The binder covers a patch of a DUF424 domain-containing protein made largely of β-strands, with some adjoining loop residues and two phenylalanines from a helix. The binder is an antibody Fv, and each chain is numbered sequentially. All structures here are predictions, and every verdict on binding is calculated from their interfaces rather than measured.

Target: MEEMRDTMYLKVHRIRGEVMVAVCDSELLGKTFDEGALSLTVEEAFFGEEVATVREVAEALAGASIANMVGEKAVACGIETKCIDGRNILKIDGVPTAQMVRM

Starting design: VH: QVQLQESGAGLVKPSETLSLTCGVAGGFILIGRWSWIRQPPGKGLEWIGEIGYLNLIVYNPSLKSRVTISVDTSKSQFSLKLSSVTAADTAVYYCARTSEKELDDKYFEYWGQGTLVTVSS VL: DIQMTQSPSILSASVGDRVTITCRASQSIDNNLAWYQQKPGKAPTLVIYDASKLHSGVPSRFSGTESGTEFTLTISSLQPDDFATYYCQQYYNRVYTFGQGTKLEIK

Backbone model:
Amino acid sequence: MEEMRDTMYLKVHRIRGEVMVAVCDSELLGKTFDEGALSLTVEEAFFGEEVATVREVAEALAGASIANMVGEKAVACGIETKCIDGRNILKIDGVPTAQMVRM
Amino acid sequence: QVQLQESGAGLVKPSETLSLTCGVAGGFILIGRWSWIRQPPGKGLEWIGEIGYLNLIVYNPSLKSRVTISVDTSKSQFSLKLSSVTAADTAVYYCARTSEKELDDKYFEYWGQGTLVTVSS
Amino acid sequence: DIQMTQSPSILSASVGDRVTITCRASQSIDNNLAWYQQKPGKAPTLVIYDASKLHSGVPSRFSGTESGTEFTLTISSLQPDDFATYYCQQYYNRVYTFGQGTKLEIK
Repeated sequence: MEEMRDTMYLKVHRIRGEVMVAVCDSELLGKTFDEGALSLTVEEAFFGEEVATVREVAEALAGASIANMVGEKAVACGIETKCIDGRNILKIDGVPTAQMVRM
Repeated sequence: QVQLQESGAGLVKPSETLSLTCGVAGGFILIGRWSWIRQPPGKGLEWIGEIGYLNLIVYNPSLKSRVTISVDTSKSQFSLKLSSVTAADTAVYYCARTSEKELDDKYFEYWGQGTLVTVSS
Repeated sequence: DIQMTQSPSILSASVGDRVTITCRASQSIDNNLAWYQQKPGKAPTLVIYDASKLHSGVPSRFSGTESGTEFTLTISSLQPDDFATYYCQQYYNRVYTFGQGTKLEIK
């Protein structure tokens, strides 16, 4: 059985030799979350519409110089692969987000 | 080392949308936090908002209903749109970047040269 | 919003003078304060960060101190290049605010 439920979208960006990975929970794509002065939009151009398995997400995160993760599942992948820890998580309108930079 | 350059129309009619773009050279636009700051002629500085690691924006609450900030990574640019302008929006507009010392630094080490936008009938 | 109040609005001084410019925060901001210098027609440039740390390349005659919610920029011996407008900025939170500025002009 393939992973029929689209759990996450994954997009890999290559810019000047750096690898930036964008991961979001599939149901969040295209949505905007607001809390006070903060605003987060899960843009299709940045996160793409390409579905990825948990294993594919983990492999991409391992190779990344920069990672942006939005949603419970995406952030959980970041914790599991040790890209981030709880100190790096910011919630906006109940949506967890995390970022990692290794340069 | 990081270099910022504002561009856009210098004259905007009242009730229309002010639109500016900041080109970024010598830095990686996907890293750091990028702000718009304005200064009415003869007056002080007002922070408009910032865009950080793609998809996280912080707006000045007094302007939030009229402001859109966005980034185009392929062009190494970030942009400002300010809707429904009045004469009170006439100002020099700067783009700026926080310090490179730490990712969460919040003071502005790099500034563009600024561009005057006049709102006039 | 955290309001930053600068004083004086205008300061007249001569080369060689010791001058002080004050910025008061409307609440505690710890050391989350920067000072900027701006010359006419130019963008601001960073002078002091974290209330007291001198930015790279800034002359040692500039210094910053803090006491409670009051922050002071001091120039120990004023030089011709120092005549400019100075702004403080708080970054205790992500809604950054600037003081209204202090114009330092030649007497």

Each variant is built on the best design so far, the incumbent, and compared with it.

## Variant 1

Heavy-chain Y53 rests on target Q99, heavy-chain V58 meets target A37 and L38, and heavy-chain L103 has no steady partner. What does Y53Q+V58Y+L103M do?

Result: It is predicted to diminish binding and is dropped. The complex cannot be modelled reliably, so contacts offer no explanation.

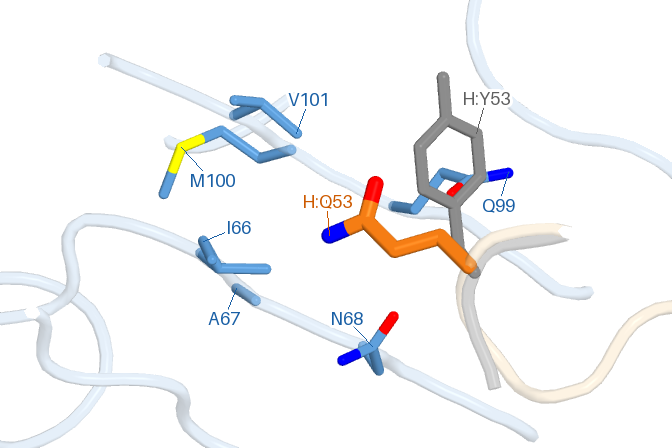
Heavy-chain Y53Q near target I66, N68 and Q99, with the old side chain gray, the new one orange and target residues blue. These views use one predicted model apiece and draw its polar contacts as dashes; the text follows the consensus of the predictions, so the two can differ.

## Variant 2

Heavy-chain F28 lies against target I15, E18, I66 and M103, heavy-chain L30 touches target I15 and M20, and heavy-chain Y59 shares a backbone hydrogen bond with target A37. How does F28W+L30R+Y59R fare?

Result: Predicted binding is about level, so the incumbent stays. Tryptophan keeps the same partners, heavy-chain R30 trades target I15 for a backbone bond to target Q99, and the bond to target A37 survives, probably because it needs no particular side chain.

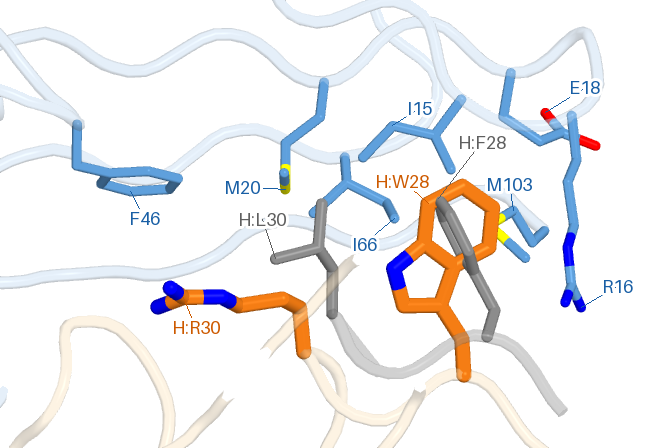
Heavy-chain F28W+L30R beside target I15, E18, M20 and I66.

## Variant 3

Heavy-chain I57 pairs its backbone with target S39, while heavy-chain L30 and Y53 cover target I15, M20 and Q99. What follows from L30N+Y53W+I57Y?

Result: The calculation disfavors it. Asparagine loses target I15, tryptophan adds target A98, and tyrosine leans on target S39. The backbone bond to target A37 disappears, suggesting that the added bulk disturbs the pairing of antibody and target strands.

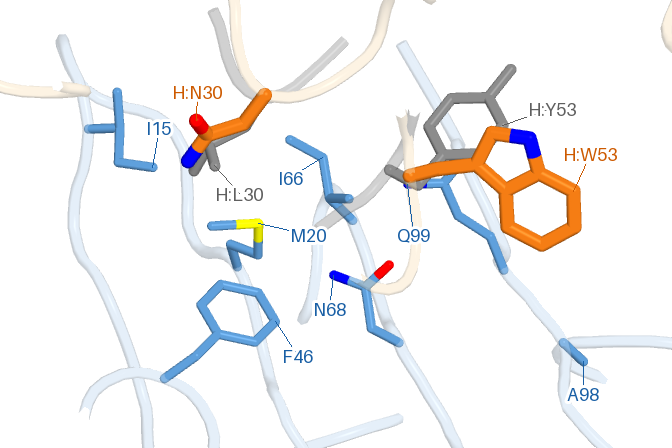
Heavy-chain L30N+Y53W with target I15, M20, A98 and Q99.

## Variant 4

Heavy-chain N55 and I57 form backbone bonds with target T41 and S39, and heavy-chain V58 sits on target A37 and L38. What happens with N55H+I57T+V58E?

Result: This variant is predicted to diminish binding sharply, and no trustworthy pose emerges. A charge beside nonpolar target residues may be costly, but no change is isolated.

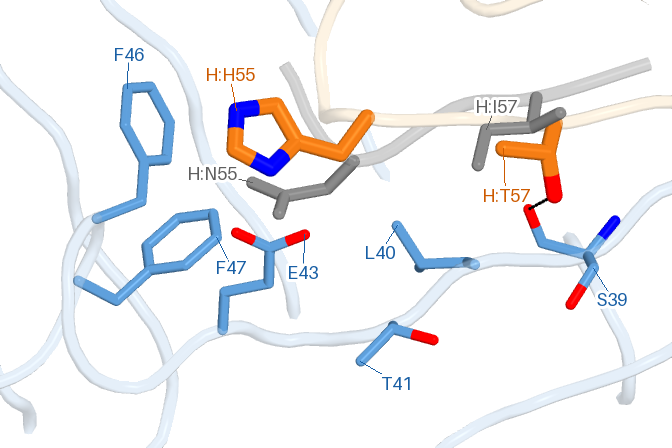
Heavy-chain N55H+I57T along target S39, L40 and T41.

## Variant 5

What if heavy-chain V58T alone replaces the valine facing target A37 and L38?

Result: The calculation shows no real preference, and valine stays. Threonine keeps both contacts, presumably because it shares valine's size and branched shape.

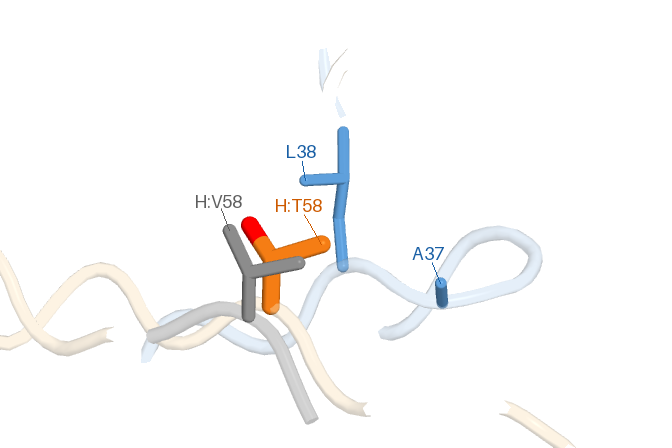
Heavy-chain V58T against target A37 and L38.

## Variant 6

Heavy-chain F28 covers the patch around target I15 and I66, while light-chain V95 grazes target A37. How does heavy-chain F28S + light-chain V95P compare?

Result: The pair is disfavored by the calculation. Serine only brushes target I66, proline has no steady contact, and heavy-chain I31 loses target M103. Reduced nonpolar burial may matter in this setting.

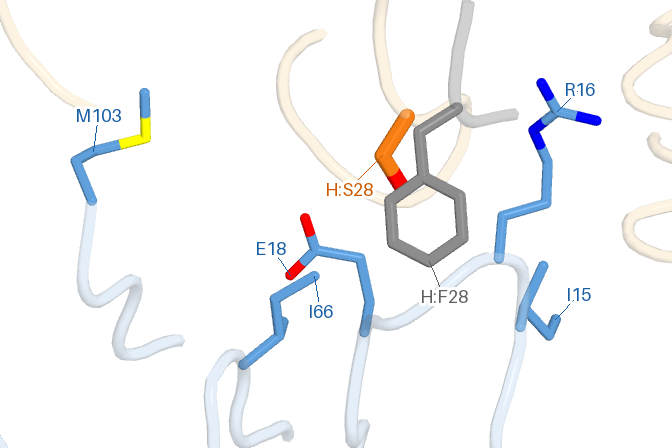
Heavy-chain F28S near target I15, E18, I66 and M103.

## Variant 7

Heavy-chain F28 still covers that patch, heavy-chain L54 touches target F46, and heavy-chain N55 bonds to the target T41 backbone. What does F28S+L54F+N55G do?

Result: It is predicted to boost binding and becomes the incumbent. The new phenylalanine settles among target H13, M20, V21, A22, F46, F47 and N68, and heavy-chain L56 gains target L40. Serine and glycine make only glancing contacts, and the bond to target T41 is lost. Glycine's flexibility may help the loop seat its hydrophobic neighbors, though credit cannot be divided.

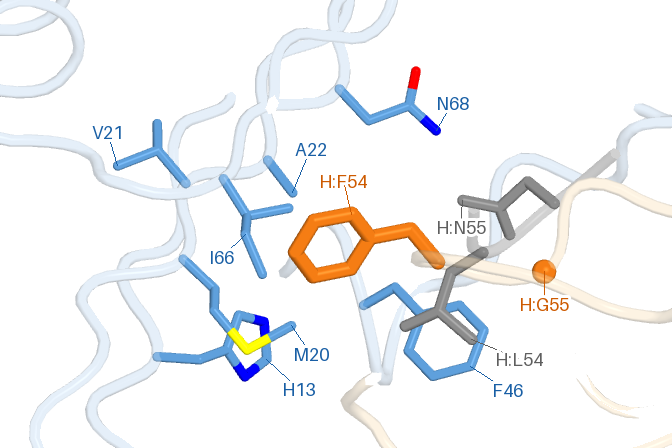
Heavy-chain L54F+N55G with target H13, M20, F46 and N68.

## Variant 8

Heavy-chain Y53 now lies on target I66 and V101 and makes a backbone bond to target Q99. What is the effect of Y53A?

Result: The calculation favors it, and it is carried forward. Alanine merely skims target F46, but heavy-chain G55 gains the backbone bond with target T41, and heavy-chain E102 meets target Q99. Heavy-chain F54 shifts away from target H13, M20 and A22. Removing the tyrosine ring probably lets the strands pair more fully.

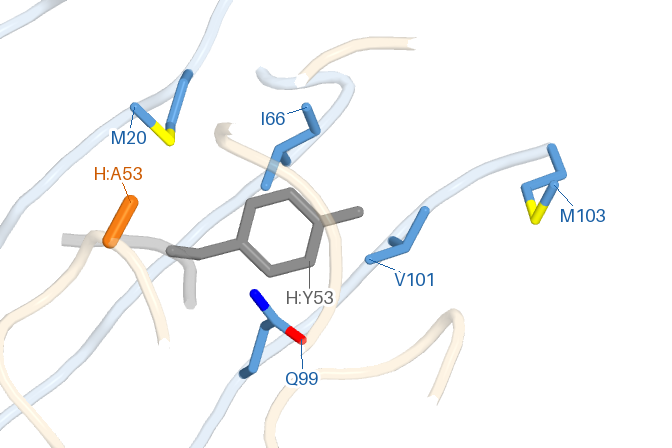
Heavy-chain Y53A near target I66, Q99 and V101.

## Variant 9

Heavy-chain S28 and K101 lightly touch target I15 and Q99, respectively, and heavy-chain I57 pairs with target S39. How does S28E+I57Q+K101Y fare?

Result: These changes are predicted to diminish binding. Glutamate rests on target I15, tyrosine reaches target V101, and the backbone bond persists, so the contacts do not explain the loss.

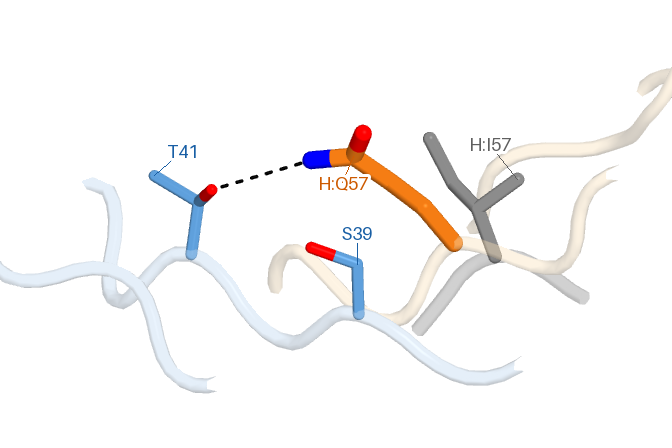
Heavy-chain I57Q beside target S39 and T41.

## Variant 10

Heavy-chain A53 skims target F46, heavy-chain F54 sits among target L40, F46, N68 and V70, and light-chain R94 brushes target L38 and L90. What about heavy-chain A53L+F54W + light-chain R94V?

Result: The calculation strongly disfavors it. Leucine contacts target Q99, tryptophan gains target F47 but loses target L40 and V70, and valine grazes target L38. The two enlarged heavy-chain residues may crowd the site.

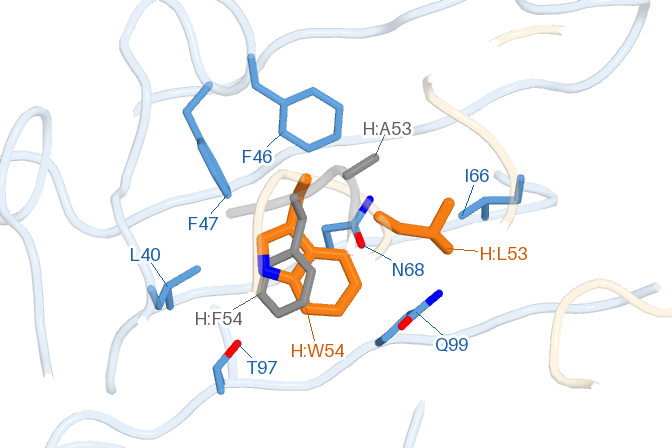
Heavy-chain A53L+F54W among target L40, F46, F47 and Q99.

## Variant 11

Heavy-chain F54 occupies the pocket by target L40 and F46. What happens when F54L alone restores leucine?

Result: Predicted binding hardly moves, and phenylalanine stays. Leucine contacts target F46, F47, N68 and V70, so this pocket apparently does not require an aromatic ring.

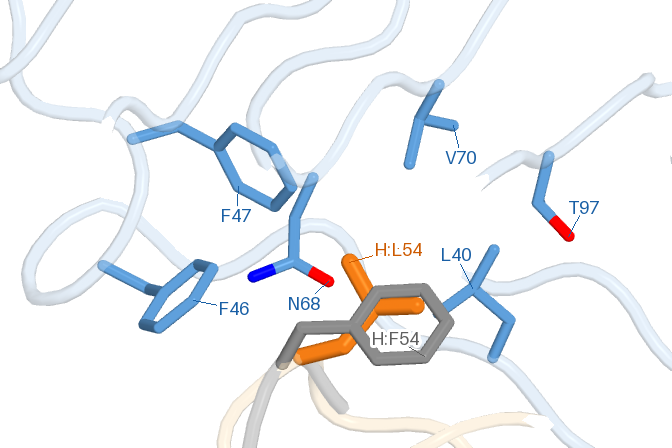
Heavy-chain F54L with target F46, F47, N68 and V70.

## Variant 12

Heavy-chain Y59 bonds through its backbone to target A37. What does Y59F do?

Result: The calculation rates the two about equally, leaving tyrosine in place. The bond remains, and the hydroxyl seems dispensable.

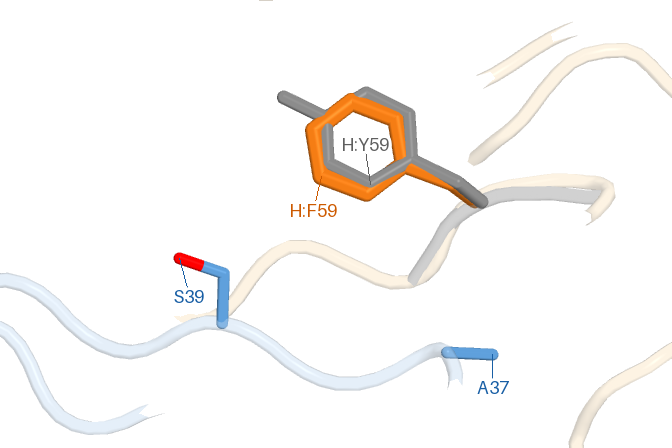
Heavy-chain Y59F near target A37 and S39.

## Variant 13

Heavy-chain I31 touches target I66, while heavy-chain E102 lies against target Q99 and makes a backbone bond to it. How does I31L+E102R compare?

Result: With predicted binding essentially unchanged, the incumbent holds. Leucine moves to target I15, arginine has no steady partner, and heavy-chain L103 picks up target V101. Gains and losses may cancel.

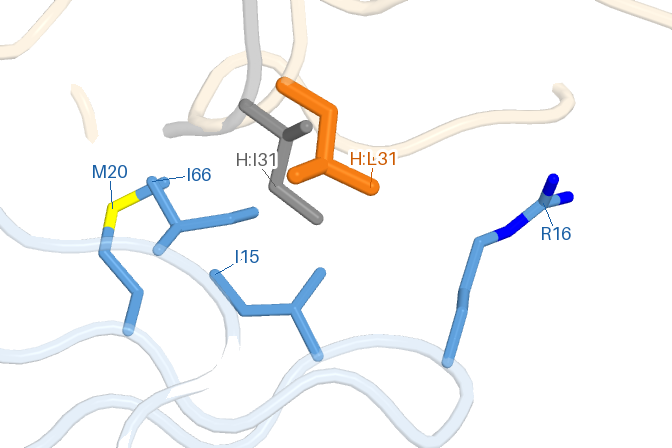
Heavy-chain I31L near target I15 and I66, with the old binder overlaid on the new pose.

## Variant 14

Heavy-chain D105 has no lasting contact with the target. What follows from D105P?

Result: The change is neutral in the calculation and is not kept. Proline also lacks a partner, and heavy-chain E102 stops resting on target Q99, which suggests that contact contributes little.

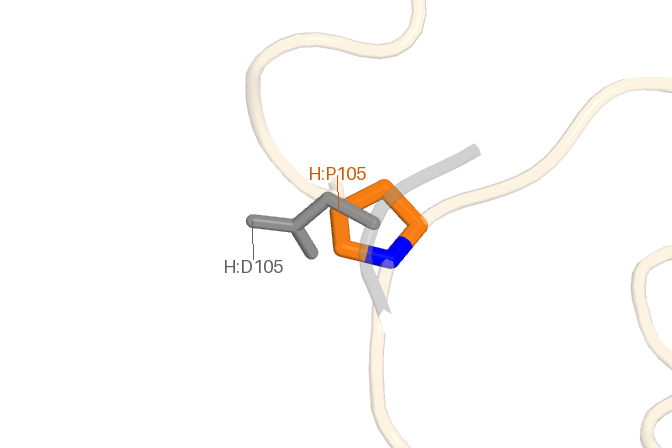
Heavy-chain D105P, with no target residue close enough to draw.

## Variant 15

Heavy-chain A53 grazes target F46, and heavy-chain V58 meets target A37 and L38. What does A53R+V58F do?

Result: The pair is predicted to diminish binding greatly. Arginine makes a backbone bond to target Q99, phenylalanine keeps only target L38, and heavy-chain G55 loses its bond with target T41. Bulk at either position may pry the strands apart.

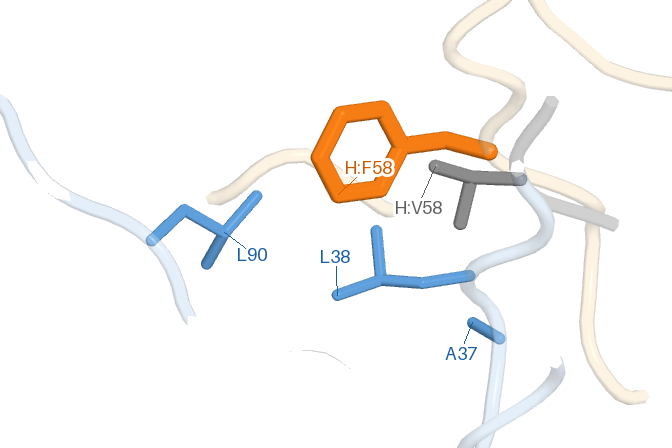
Heavy-chain V58F beside target A37, L38 and L90.

## Variant 16

Heavy-chain I31 and L56 touch target I66 and L40, respectively, and heavy-chain Y59 pairs with target A37. How does I31P+L56R+Y59E fare?

Result: It is heavily disfavored by the calculation, with no dependable model of the complex. Putting arginine's charge against nonpolar target L40 is one possible cause.

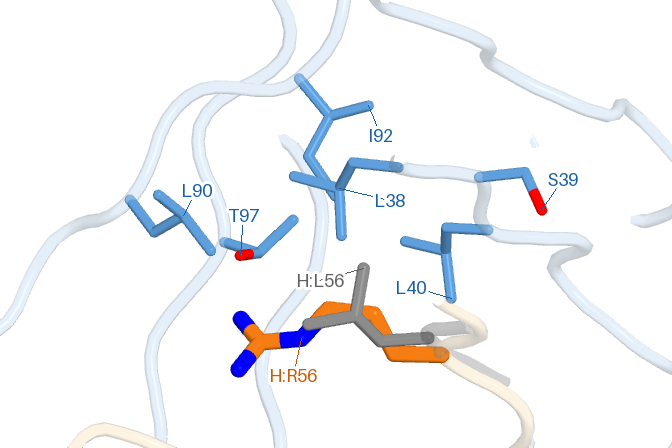
Heavy-chain L56R near target L38, L40, L90 and I92.

## Variant 17

Heavy-chain G52 has no steady target contact, while heavy-chain L103 rests on target N88 and L90. What happens with G52A+L103P?

Result: The pair is predicted to boost binding and becomes the incumbent. Neither new residue holds a target contact, and heavy-chain E102 no longer lies against target Q99, so contacts do not explain the gain. Both changes restrict backbone freedom and may steady their loops.

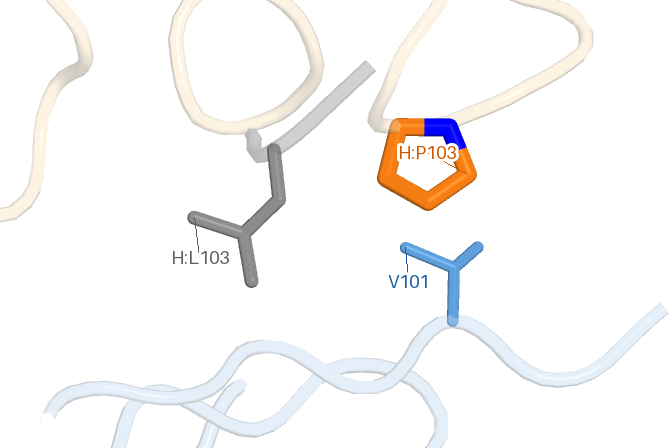
Heavy-chain L103P near target V101, with the old binder overlaid on the new pose.

## What the target wants

The best design is variant 17, carrying heavy-chain F28S+G52A+Y53A+L54F+N55G+L103P. The calculation strongly favors it over the start, and its interface is predicted with confidence.

Final design: VH: QVQLQESGAGLVKPSETLSLTCGVAGGSILIGRWSWIRQPPGKGLEWIGEIAAFGLIVYNPSLKSRVTISVDTSKSQFSLKLSSVTAADTAVYYCARTSEKEPDDKYFEYWGQGTLVTVSS VL: DIQMTQSPSILSASVGDRVTITCRASQSIDNNLAWYQQKPGKAPTLVIYDASKLHSGVPSRFSGTESGTEFTLTISSLQPDDFATYYCQQYYNRVYTFGQGTKLEIK

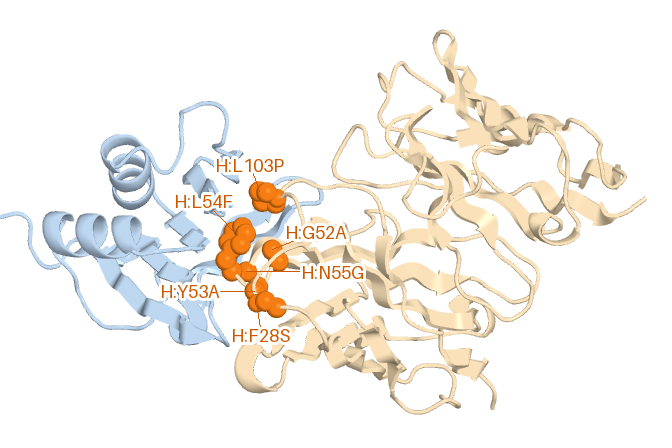
The final complex, with the target pale blue, the binder pale orange and side chains that differ from the start as orange spheres.

The predictions favor an interface built on strand pairing by CDR-H2. Heavy-chain G55, I57 and Y59 bond backbone to backbone with target T41, S39 and A37, and heavy-chain K64 bonds to the target G36 backbone.

Nonpolar side chains surround this pairing. Heavy-chain position 54 suits phenylalanine or leucine against target F46, F47 and N68, and heavy-chain L56 covers target L40. Heavy-chain L30 and I31 add contacts with target I15, M20, F46 and I66.

Elsewhere in the heavy chain, the predictions favor alanine at 53, the only gain traced to a single change, and accept compact valine or threonine at 58. Position 59 tolerates tyrosine, phenylalanine or arginine. Alanine at 52, glycine at 55 and proline at 103 are supported only in combination.

The predictions argue against heavy-chain bulk at 53 or 58, tryptophan at 54, charge at 56 or 58, and replacing isoleucine at 57, although these warnings rest mostly on variants with several changes.